The starting design is an antibody Fv set against a STAS domain-containing protein from Kribbella. It sits mainly on the target's helices and neighbouring loops, using heavy-chain CDR-H3 and light-chain CDR-L2.

Target: MVRVAGQVDGVTASAFETELKRVITTKLPKLVVDLRRVTVMEPAGIDVLAEAHNLAVKHGGWVRTSGAAKWLVDLIRSIGPDHYPTLAEALPAYRRAI

Starting design: VH: EVQLVESGGGLVQPGGSLRLSCAASEFTSSLSVFSWVRQAPGKGLEWVSVIYNDGSTYYADSVKGRFTISRDNSKNTLYLQMNSLRAEDTGVYYCARAAYKIFYYWGQGTLVTVSS VL: DIQMTQSPSSLSASVGDRVTITCQASQDIDTSLNWYQQKPGKAPKLLIFDATRLLTGVPSRFSASGSGTDFTFTISSLQPEDIATYYCHQVKGLPLTFGQGTRLEIK

Backbone model:
């Protein structure tokens, strides 16, 4: 799991990309990105999420996102990663009652 | 950081062909969306073509049937094959990588001149 | 096809002036519109996306508004470095059309 806070913009996107690629390539390629505290997501950050998902899929895994603000959800879903309202719902062991 | 570098422009006669290339520094994914945009001398930007992550391609009416966009992920390279060139195809050709539907990363452009 | 009509085609203004550029879409494009700045001999640079969202690092004197068919781009206090051509670009549907551009000069 990776938590993101504040702004993902042209300045910070490189660090965001480096961390996601590191986790995917050195750990299990199944990653939840927690976006609950993201206040700004610019095109560079959207691109990083798309590339990270593709890299994970190439290694037999996935990238999922959780907690994104409403304005961001449809953008995320259009680029590949599934989105879940909460971190708990994004984790593989979760099963919603009913 | 993504860097895009176009090449293959030059002088060609009407009816001729050129192949443009766009080399990407970090071209690691088949999910990337790429586009060509052109600009005639002293004129505005004109969208030319897009290739989506699923390999589907689309073209402006002005170039449909004459231009072909393609990509080679093993070489991190985007191509534009331009056939049956006309004087109105003269301009600077930019490649762009779309973040979603937003052309955020651009190359510096390569000049194509179609003249007798 | 979605046509983008951008006005004016050129504009001359003094340092400190408020500059306004408009784009009109031939069809409803919601907020699927971006604004670019292009300096001579350079590639276009994104300033504003999703009609109103200013990229980090772009000066706060730049702003934009609108949705649907009518869009406005504003420089609240023109600076010498703002000399460029400005384009709107719709991304609602293919073909992904640009406005004709507005060439901005300092008088």
């Amino acid at each position: 799991m990776v938590r993101v806070a504040g702004q993902v913009d042209g300045v910070t996107a490189s660090a965001f990309e480096t961390e996601l690629k590191r986790v995917i390539t050195t750990k299990l390629p199944k990653l939840v990105v927690d976006l609950r505290r993201v206040t700004v997501m610019e095109p560079a950050g959207i691109d990083v999420l798309a590339e990270a998902h593709n890299l994970a899929v190439k290694h037999g895994g996935w990238v999922r996102t959780s907690g994104a603000a409403k304005w961001l959800v449809d953008l995320i879903r259009s680029i590949g990663p599934d989105h879940y309202p909460t971190l708990a719902e994004a984790l593989p062991a979760y099963r919603r009652a009913i | 950081e993504v860097q895009l570098v176009e090449s293959g422009g030059g002088l060609v006669q009407p009816g001729g062909s050129l192949r443009l290339s766009c080399a990407a520094s970090e071209f690691t994914s088949s999910l990337s969306v790429f586009s060509w945009v052109r600009q005639a001398p002293g004129k505005g930007l004109e969208w030319v073509s897009v290739i989506y992550n699923d390999g589907s391609t689309y073209y402006a009416d002005s170039v449909k049937g004459r231009f072909t966009i393609s990509r080679d992920n093993s070489k991190n390279t985007l191509y534009l094959q331009m056939n049956s060139l006309r004087a109105e195809d003269t301009g600077v050709y930019y490649c762009a990588r779309a973040a979603y539907k937003i052309f955020y990363y651009w190359g510096q452009g390569t000049l194509v001149t179609v003249s007798s | 096809d979605i046509q983008m009509t951008q006005s004016p085609s050129s504009l001359s203004a003094s340092v400190g002036d408020r500059v306004t550029i408009t784009c009109q879409a031939s069809q409803d494009i919601d907020t699927s519109l971006n604004w670019y700045q292009q300096k001579p001999g350079k590639a276009p640079k994104l300033l504003i996306f999703d009609a109103t969202r200013l990229l980090t690092g772009v000066p706060s004197r730049f702003s934009a508004s609108g949705s649907g068919t009518d869009f406005t781009f504003t420089i609240s206090s023109l600076q010498p470095e703002d000399i460029a051509t400005y384009y709107c670009h719709q991304v609602k549907g293919l073909p992904l059309t640009f406005g004709q551009g507005t060439r901005l000069e300092i008088k």

Numbering is sequential along each chain. CDR-H3 gathers around the target's Pro43, while CDR-L2 reaches its Asp9, Glu42 and Trp71. Every structure and binding outcome here is computed, and none is measured. Each design is built on the current lead and compared with it.

Does binding get better or worse with leucine in place of heavy-chain Tyr104, histidine in place of light-chain Phe49 and methionine in place of light-chain Thr56? Tyr104 rests on the target's Pro43 and Ala44, Phe49 on its Glu42 and Pro43, and Thr56 hydrogen-bonds to its Asp9 and Glu42.

Prediction: Worse, most likely. No reliable pose emerges. Losing aromatic packing and a hydroxyl beside acidic residues could both hurt.

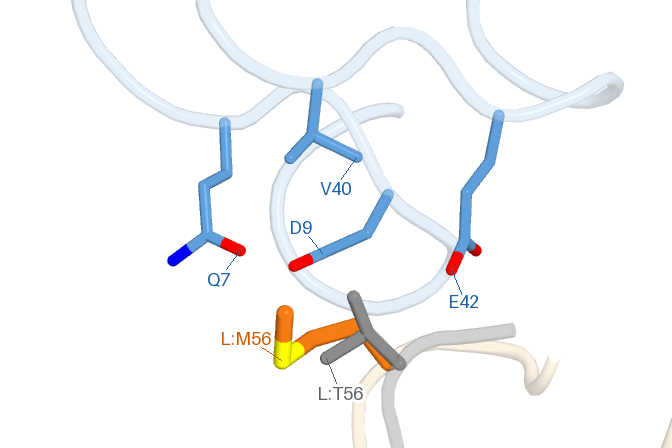
Methionine in place of light-chain Thr56, with the old side chain gray, the new one orange, and target Gln7, Asp9, Val40 and Glu42 blue. Dashes in these pictures mark polar contacts in a single prediction; the text counts only contacts that most of the models share.

Say we put tyrosine in place of heavy-chain Arg97, serine in place of Tyr100 and aspartate in place of Ile102. Arg97 forms salt bridges with target Asp47 and Glu51, Tyr100 touches target Leu75 and Ser78, and Ile102 meets Pro43. Gain, loss, or no real change?

Prediction: Loss. The antibody's placement becomes uncertain. Trading positive charge and nonpolar bulk for an acid plausibly suits this partly acidic, partly greasy surface poorly.

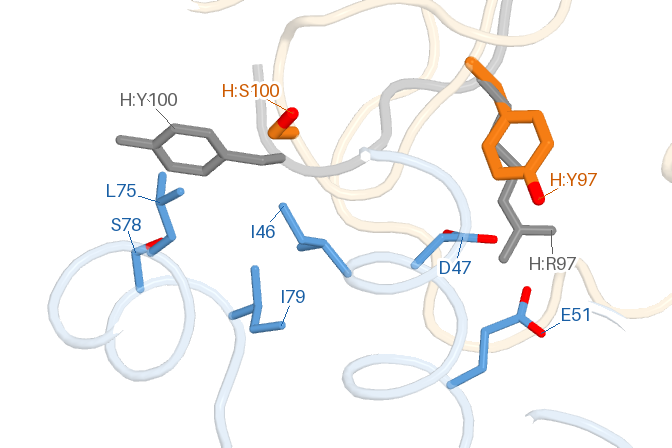
Tyrosine and serine in place of heavy-chain Arg97 and Tyr100, overlaid on the earlier pose near target Asp47, Glu51 and Leu75.

Does threonine in place of heavy-chain Ile102, which lies against target Pro43, raise, lower or preserve binding?

Prediction: Raises it, giving a new lead. Threonine still touches Pro43, but the pose shifts. Heavy-chain Tyr100 gains the target's Pro43, Ile46 and Ile79, while Arg97 loses its salt bridges and Leu31 leaves target Asn54. The smaller side chain may let the loop settle into nonpolar packing that outweighs those losses.

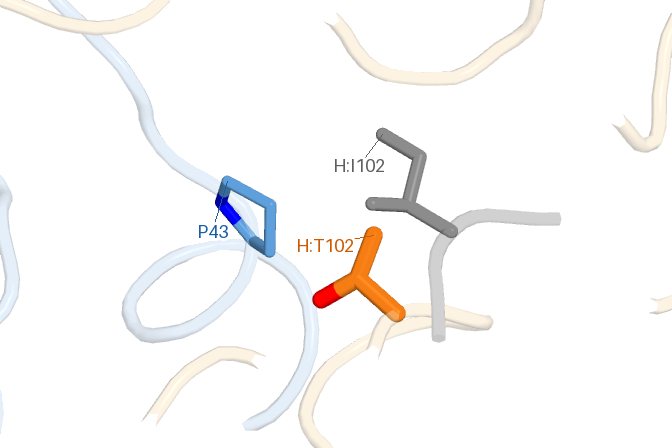
Threonine in place of heavy-chain Ile102, beside target Pro43.

Is binding better or worse with threonine in place of heavy-chain Leu31 and tyrosine in place of light-chain Arg53? Leu31 now leans on target Glu51, while Arg53 touches target Leu75 and hydrogen-bonds to the Trp71 backbone.

Prediction: Better, most likely, and both replacements stay. Thr31 only grazes Glu51, while Tyr53 packs against Trp71 and Leu75. Light-chain Phe49 picks up Glu42 and Leu75, as heavy-chain Tyr100 leaves Leu75. An aromatic ring probably suits this hydrophobic patch, though the pair shares the credit.

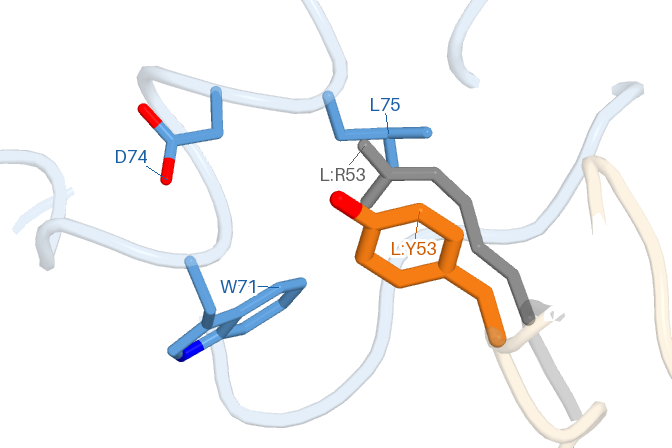
Tyrosine in place of light-chain Arg53, near target Trp71, Asp74 and Leu75.

Suppose we put leucine in place of heavy-chain Phe103, tryptophan in place of heavy-chain Tyr105 and isoleucine in place of light-chain Val91. Tyr105 brushes target Gly10 and Ala44, and the others have no lasting target contact. Gain, loss, or neither?

Prediction: Gain, and this becomes the current lead. Trp105 settles on Ala44, perhaps because its larger ring reaches further. Leu103 and Ile91 stay off the target but could contribute indirectly.

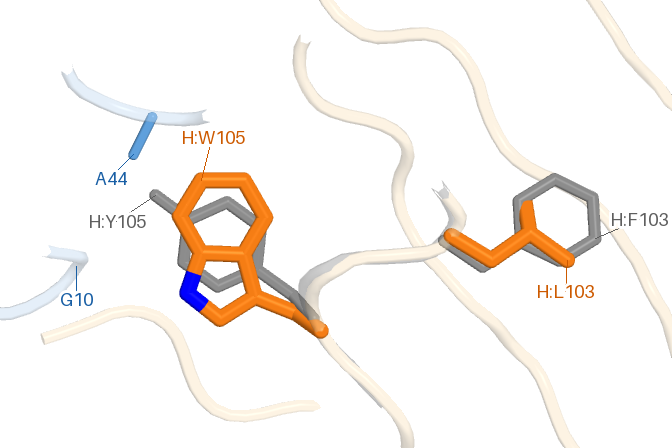
Tryptophan and leucine in place of heavy-chain Tyr105 and Phe103, with target Gly10 and Ala44.

Is binding raised, lowered or preserved by isoleucine in place of heavy-chain Thr31, lysine in place of Tyr100 and leucine in place of Tyr104? Thr31 meets target Glu51. Tyr100 covers target Pro43, Ile46 and Ile79, with a backbone hydrogen bond to Asp47. Tyr104 spans target Gly10 and Glu42 through Ala44, hydrogen-bonding to Glu42 and the Gly10 backbone.

Prediction: Lowered sharply, with no dependable pose. Removing both central rings is the likeliest cause.

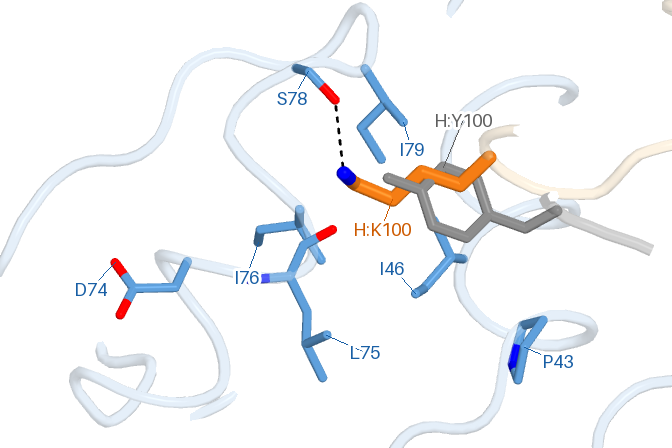
Lysine in place of heavy-chain Tyr100, near target Pro43, Ile46, Leu75 and Ile79.

Does binding improve or worsen with serine in place of light-chain Leu54 and leucine in place of light-chain Pro95? Leu54 skims target Val40, and Pro95 has no regular target partner.

Prediction: It most likely improves, and both are carried forward. Ser54 still only skims Val40 and Leu95 stays clear, so the contacts do not explain the gain.

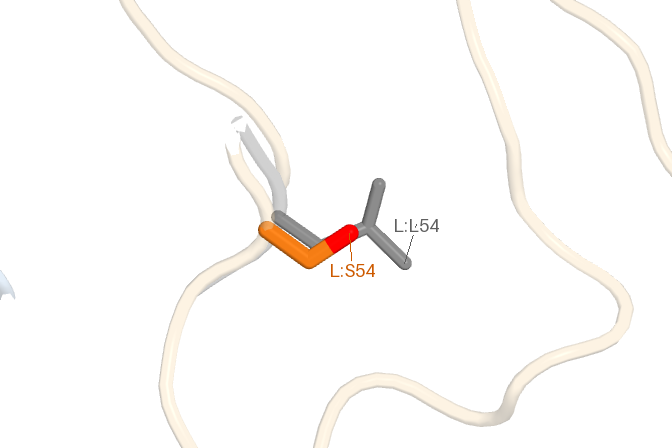
Serine in place of light-chain Leu54, with no target residue close enough to draw.

Say we put lysine in place of heavy-chain Ala99, which touches target Pro43, and glutamate in place of light-chain Asp50, which grazes target Leu75. Gain, loss, or no real change?

Prediction: No real change, so the current lead stands. Lys99 extends to Ala44 and Asp47 and Glu50 packs on Leu75, but heavy-chain Trp105 loses Ala44. The gains and the loss may cancel.

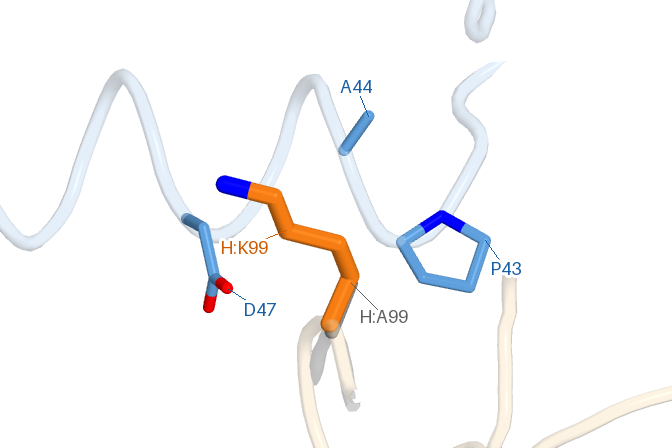
Lysine in place of heavy-chain Ala99, beside target Pro43, Ala44 and Asp47.

Does phenylalanine in place of heavy-chain Tyr100 raise, lower or preserve binding? The tyrosine sits against target Pro43, Ile46 and Ile79, its backbone bonded to Asp47.

Prediction: Preserves it, and the current lead keeps tyrosine. Phenylalanine makes the same contacts, suggesting that the hydroxyl adds little.

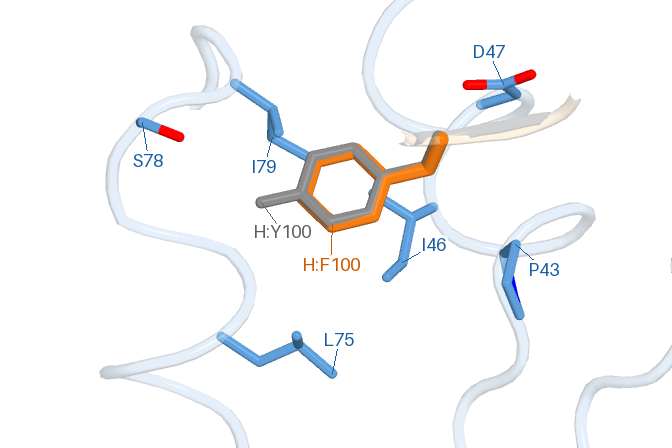
Phenylalanine in place of heavy-chain Tyr100, among target Pro43, Ile46, Asp47 and Ile79.

Is binding better or worse with valine in place of heavy-chain Thr28 and leucines in place of Ala98 and Ala99? Thr28 is off the interface, Ala98 brushes target Asp47, and Ala99 meets target Pro43.

Prediction: Worse, most likely. Val28 and Leu98 make no stable target contact, while Leu99 adds Ala44 and Asp47. Heavy-chain Tyr100 swaps its Asp47 hydrogen bond for one to the Leu75 backbone, Trp105 moves from Ala44 to Gly10, and light-chain Tyr53 loses Trp71. The added bulk may push neighbours out of position.

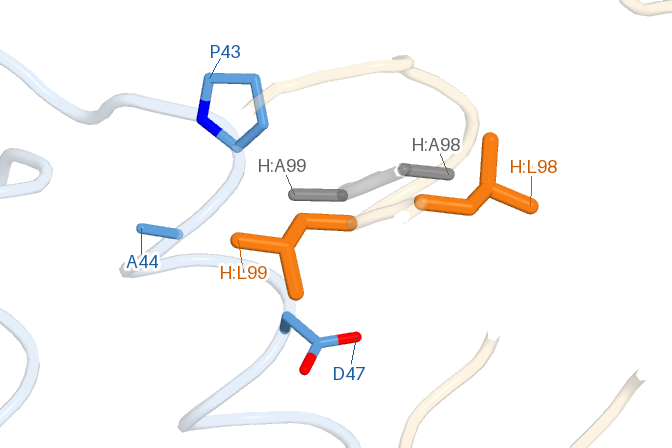
Leucines in place of heavy-chain Ala98 and Ala99, near target Pro43, Ala44 and Asp47.

Suppose we put lysine in place of heavy-chain Tyr100 and glutamine in place of Tyr104, the residues covering the target's Pro43 from its Ile46 and Gly10 sides respectively. Gain, loss, or neither?

Prediction: A large loss. Lys100 touches Ile46 and Asp47, and Gln104 hydrogen-bonds to Glu42 and the Ala44 backbone, but neither packs on Pro43. Flexible polar side chains seem poor substitutes for the rings, despite new contacts elsewhere.

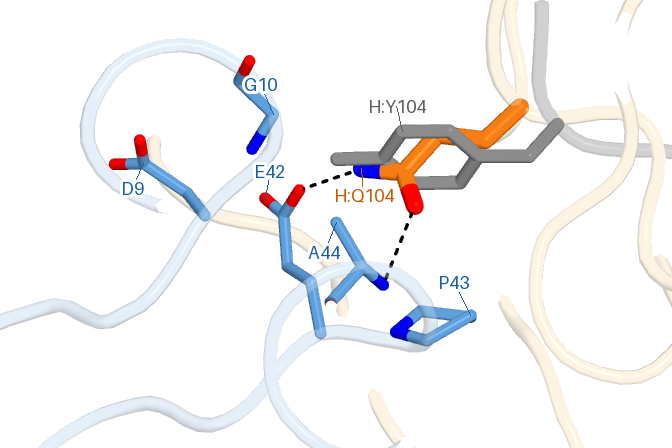
Glutamine in place of heavy-chain Tyr104, near target Gly10, Glu42, Pro43 and Ala44.

Does isoleucine in place of heavy-chain Thr102, restoring the original neighbour of target Pro43, raise, lower or preserve binding?

Prediction: Lowers it greatly. Isoleucine still touches Pro43, and light-chain Thr56 loses target Gln7. That hardly explains so large a drop, but the result again favors threonine, perhaps for its size or polarity.

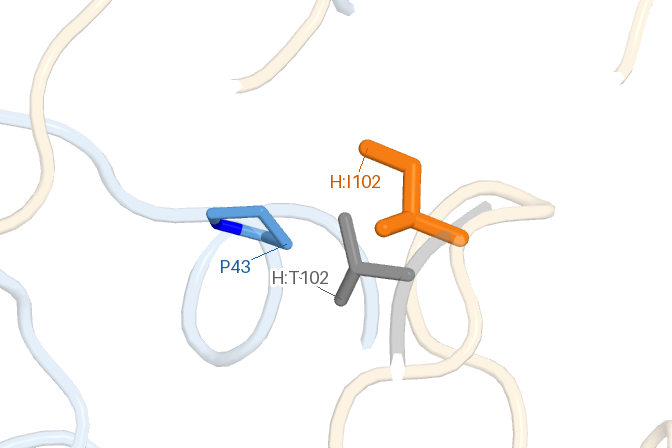
Isoleucine in place of heavy-chain Thr102, beside target Pro43.

Does binding get better or worse with isoleucine in place of heavy-chain Thr28, aspartate in place of Ala99 and tryptophan in place of Tyr100? Thr28 has no steady partner, Ala99 touches target Pro43, and Tyr100 lies on target Pro43, Ile46 and Ile79.

Prediction: Much worse, most likely, and no convincing pose forms. Asp99 may repel target Asp47, or tryptophan may be too large for the site.

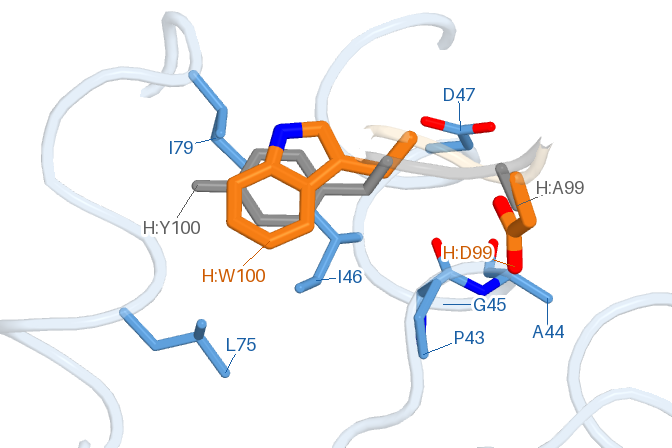
Aspartate and tryptophan in place of heavy-chain Ala99 and Tyr100, overlaid on the earlier pose near target Pro43, Ile46 and Asp47.

Say we put aspartate in place of heavy-chain Tyr100, which packs by target Ile46 and Ile79, and phenylalanine in place of Tyr104, which hydrogen-bonds to target Gly10 and Glu42. Gain, loss, or no real change?

Prediction: A heavy loss, with no trustworthy pose. An acid in a greasy site near Asp47 is probably costly, and phenylalanine lacks tyrosine's hydrogen-bonding hydroxyl. Their effects cannot be separated.

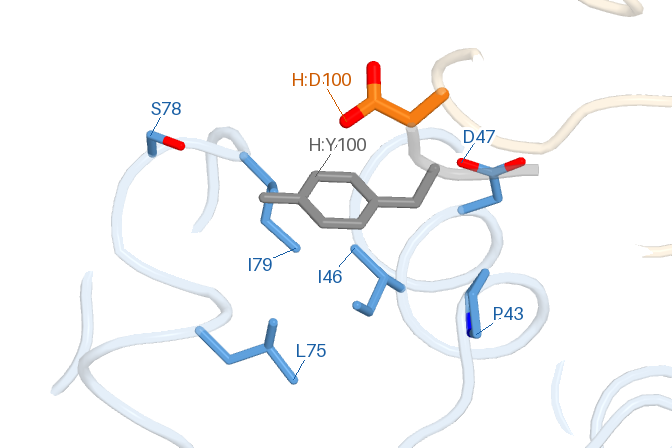
Aspartate in place of heavy-chain Tyr100, overlaid on the earlier pose near target Ile46, Asp47 and Ile79.

Is binding raised, lowered or preserved by leucine alone in place of heavy-chain Tyr100, the partner of target Pro43, Ile46, Asp47 and Ile79?

Prediction: Lowered steeply. Leucine keeps Ile46 and Ile79 but loses Pro43 and the Asp47 bond, and light-chain Phe49 slips off target Glu42 and Ile46. New hydrogen bonds elsewhere do not compensate. Since phenylalanine is tolerated, the site seems to need a flat ring as well as hydrophobicity.

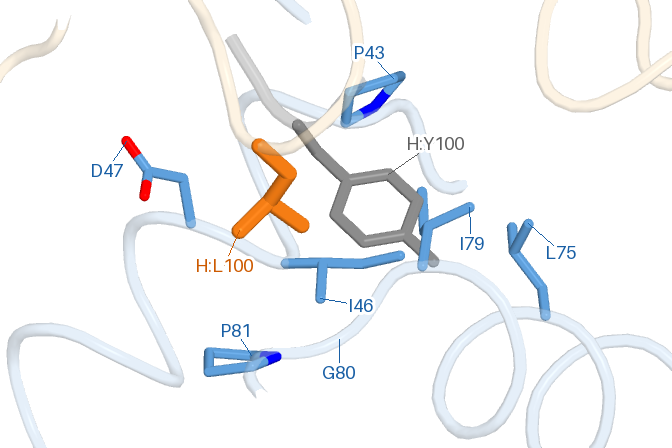
Leucine in place of heavy-chain Tyr100, among target Pro43, Ile46, Asp47 and Ile79.

Is binding better or worse with alanine in place of heavy-chain Ser32, arginine in place of light-chain Tyr53 and tyrosine in place of light-chain Lys92? Only Tyr53 steadily touches the target, at Trp71 and Leu75.

Prediction: Worse, most likely. Ala32 and Tyr92 remain off the interface. Arg53 touches Leu75 and bonds to the Trp71 backbone, while Leu75 exchanges light-chain Phe49 for heavy-chain Tyr100. This echoes the earlier arginine arrangement and points to the lost ring, without isolating it.

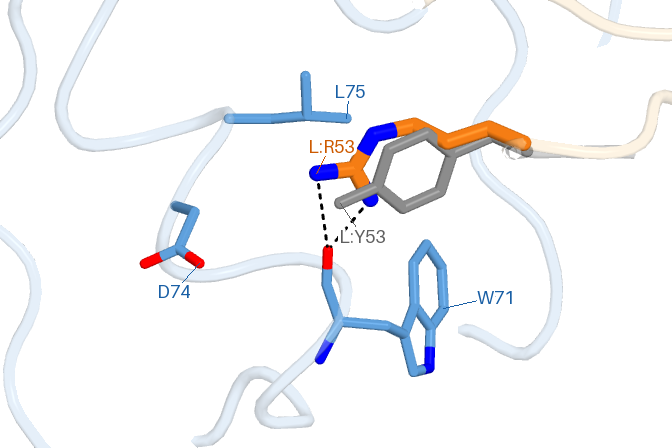
Arginine in place of light-chain Tyr53, near target Trp71, Asp74 and Leu75.

The best design overall carries heavy-chain Thr31, Thr102, Leu103 and Trp105, with light-chain Tyr53, Ser54, Ile91 and Leu95. It is predicted to bind far better than the start, with moderate confidence in its interface.

Final design: VH: EVQLVESGGGLVQPGGSLRLSCAASEFTSSTSVFSWVRQAPGKGLEWVSVIYNDGSTYYADSVKGRFTISRDNSKNTLYLQMNSLRAEDTGVYYCARAAYKTLYWWGQGTLVTVSS VL: DIQMTQSPSSLSASVGDRVTITCQASQDIDTSLNWYQQKPGKAPKLLIFDATYSLTGVPSRFSASGSGTDFTFTISSLQPEDIATYYCHQIKGLLLTFGQGTRLEIK

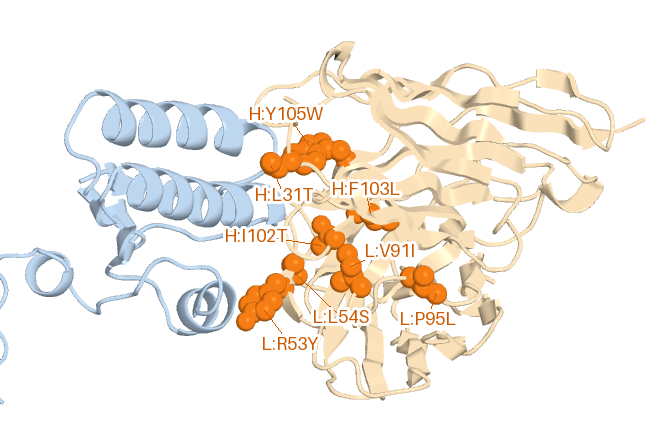
The final complex, with the target pale blue, the binder pale orange and the side chains that differ from the start as orange spheres.

The predictions favor a binder that surrounds the target's Pro43 with aromatic rings. On the heavy chain, that means tyrosine or phenylalanine at 100 against target Ile46 and Ile79, tyrosine at 104 bonding to target Gly10 and Glu42, and threonine at 102. Alanine suffices at 99, and tryptophan at 105 covers target Ala44. On the light chain, they favor keeping Phe49 and Tyr53 over the hydrophobic patch around target Leu75, with Leu55 and a hydrogen-bonding Thr56 at target Glu42.

They argue against leucine at heavy-chain 100 and isoleucine at 102. Less directly, since these came with other replacements, they disfavor removing Tyr104, placing acids near target Asp47 and crowding heavy-chain 98 and 99 with leucines.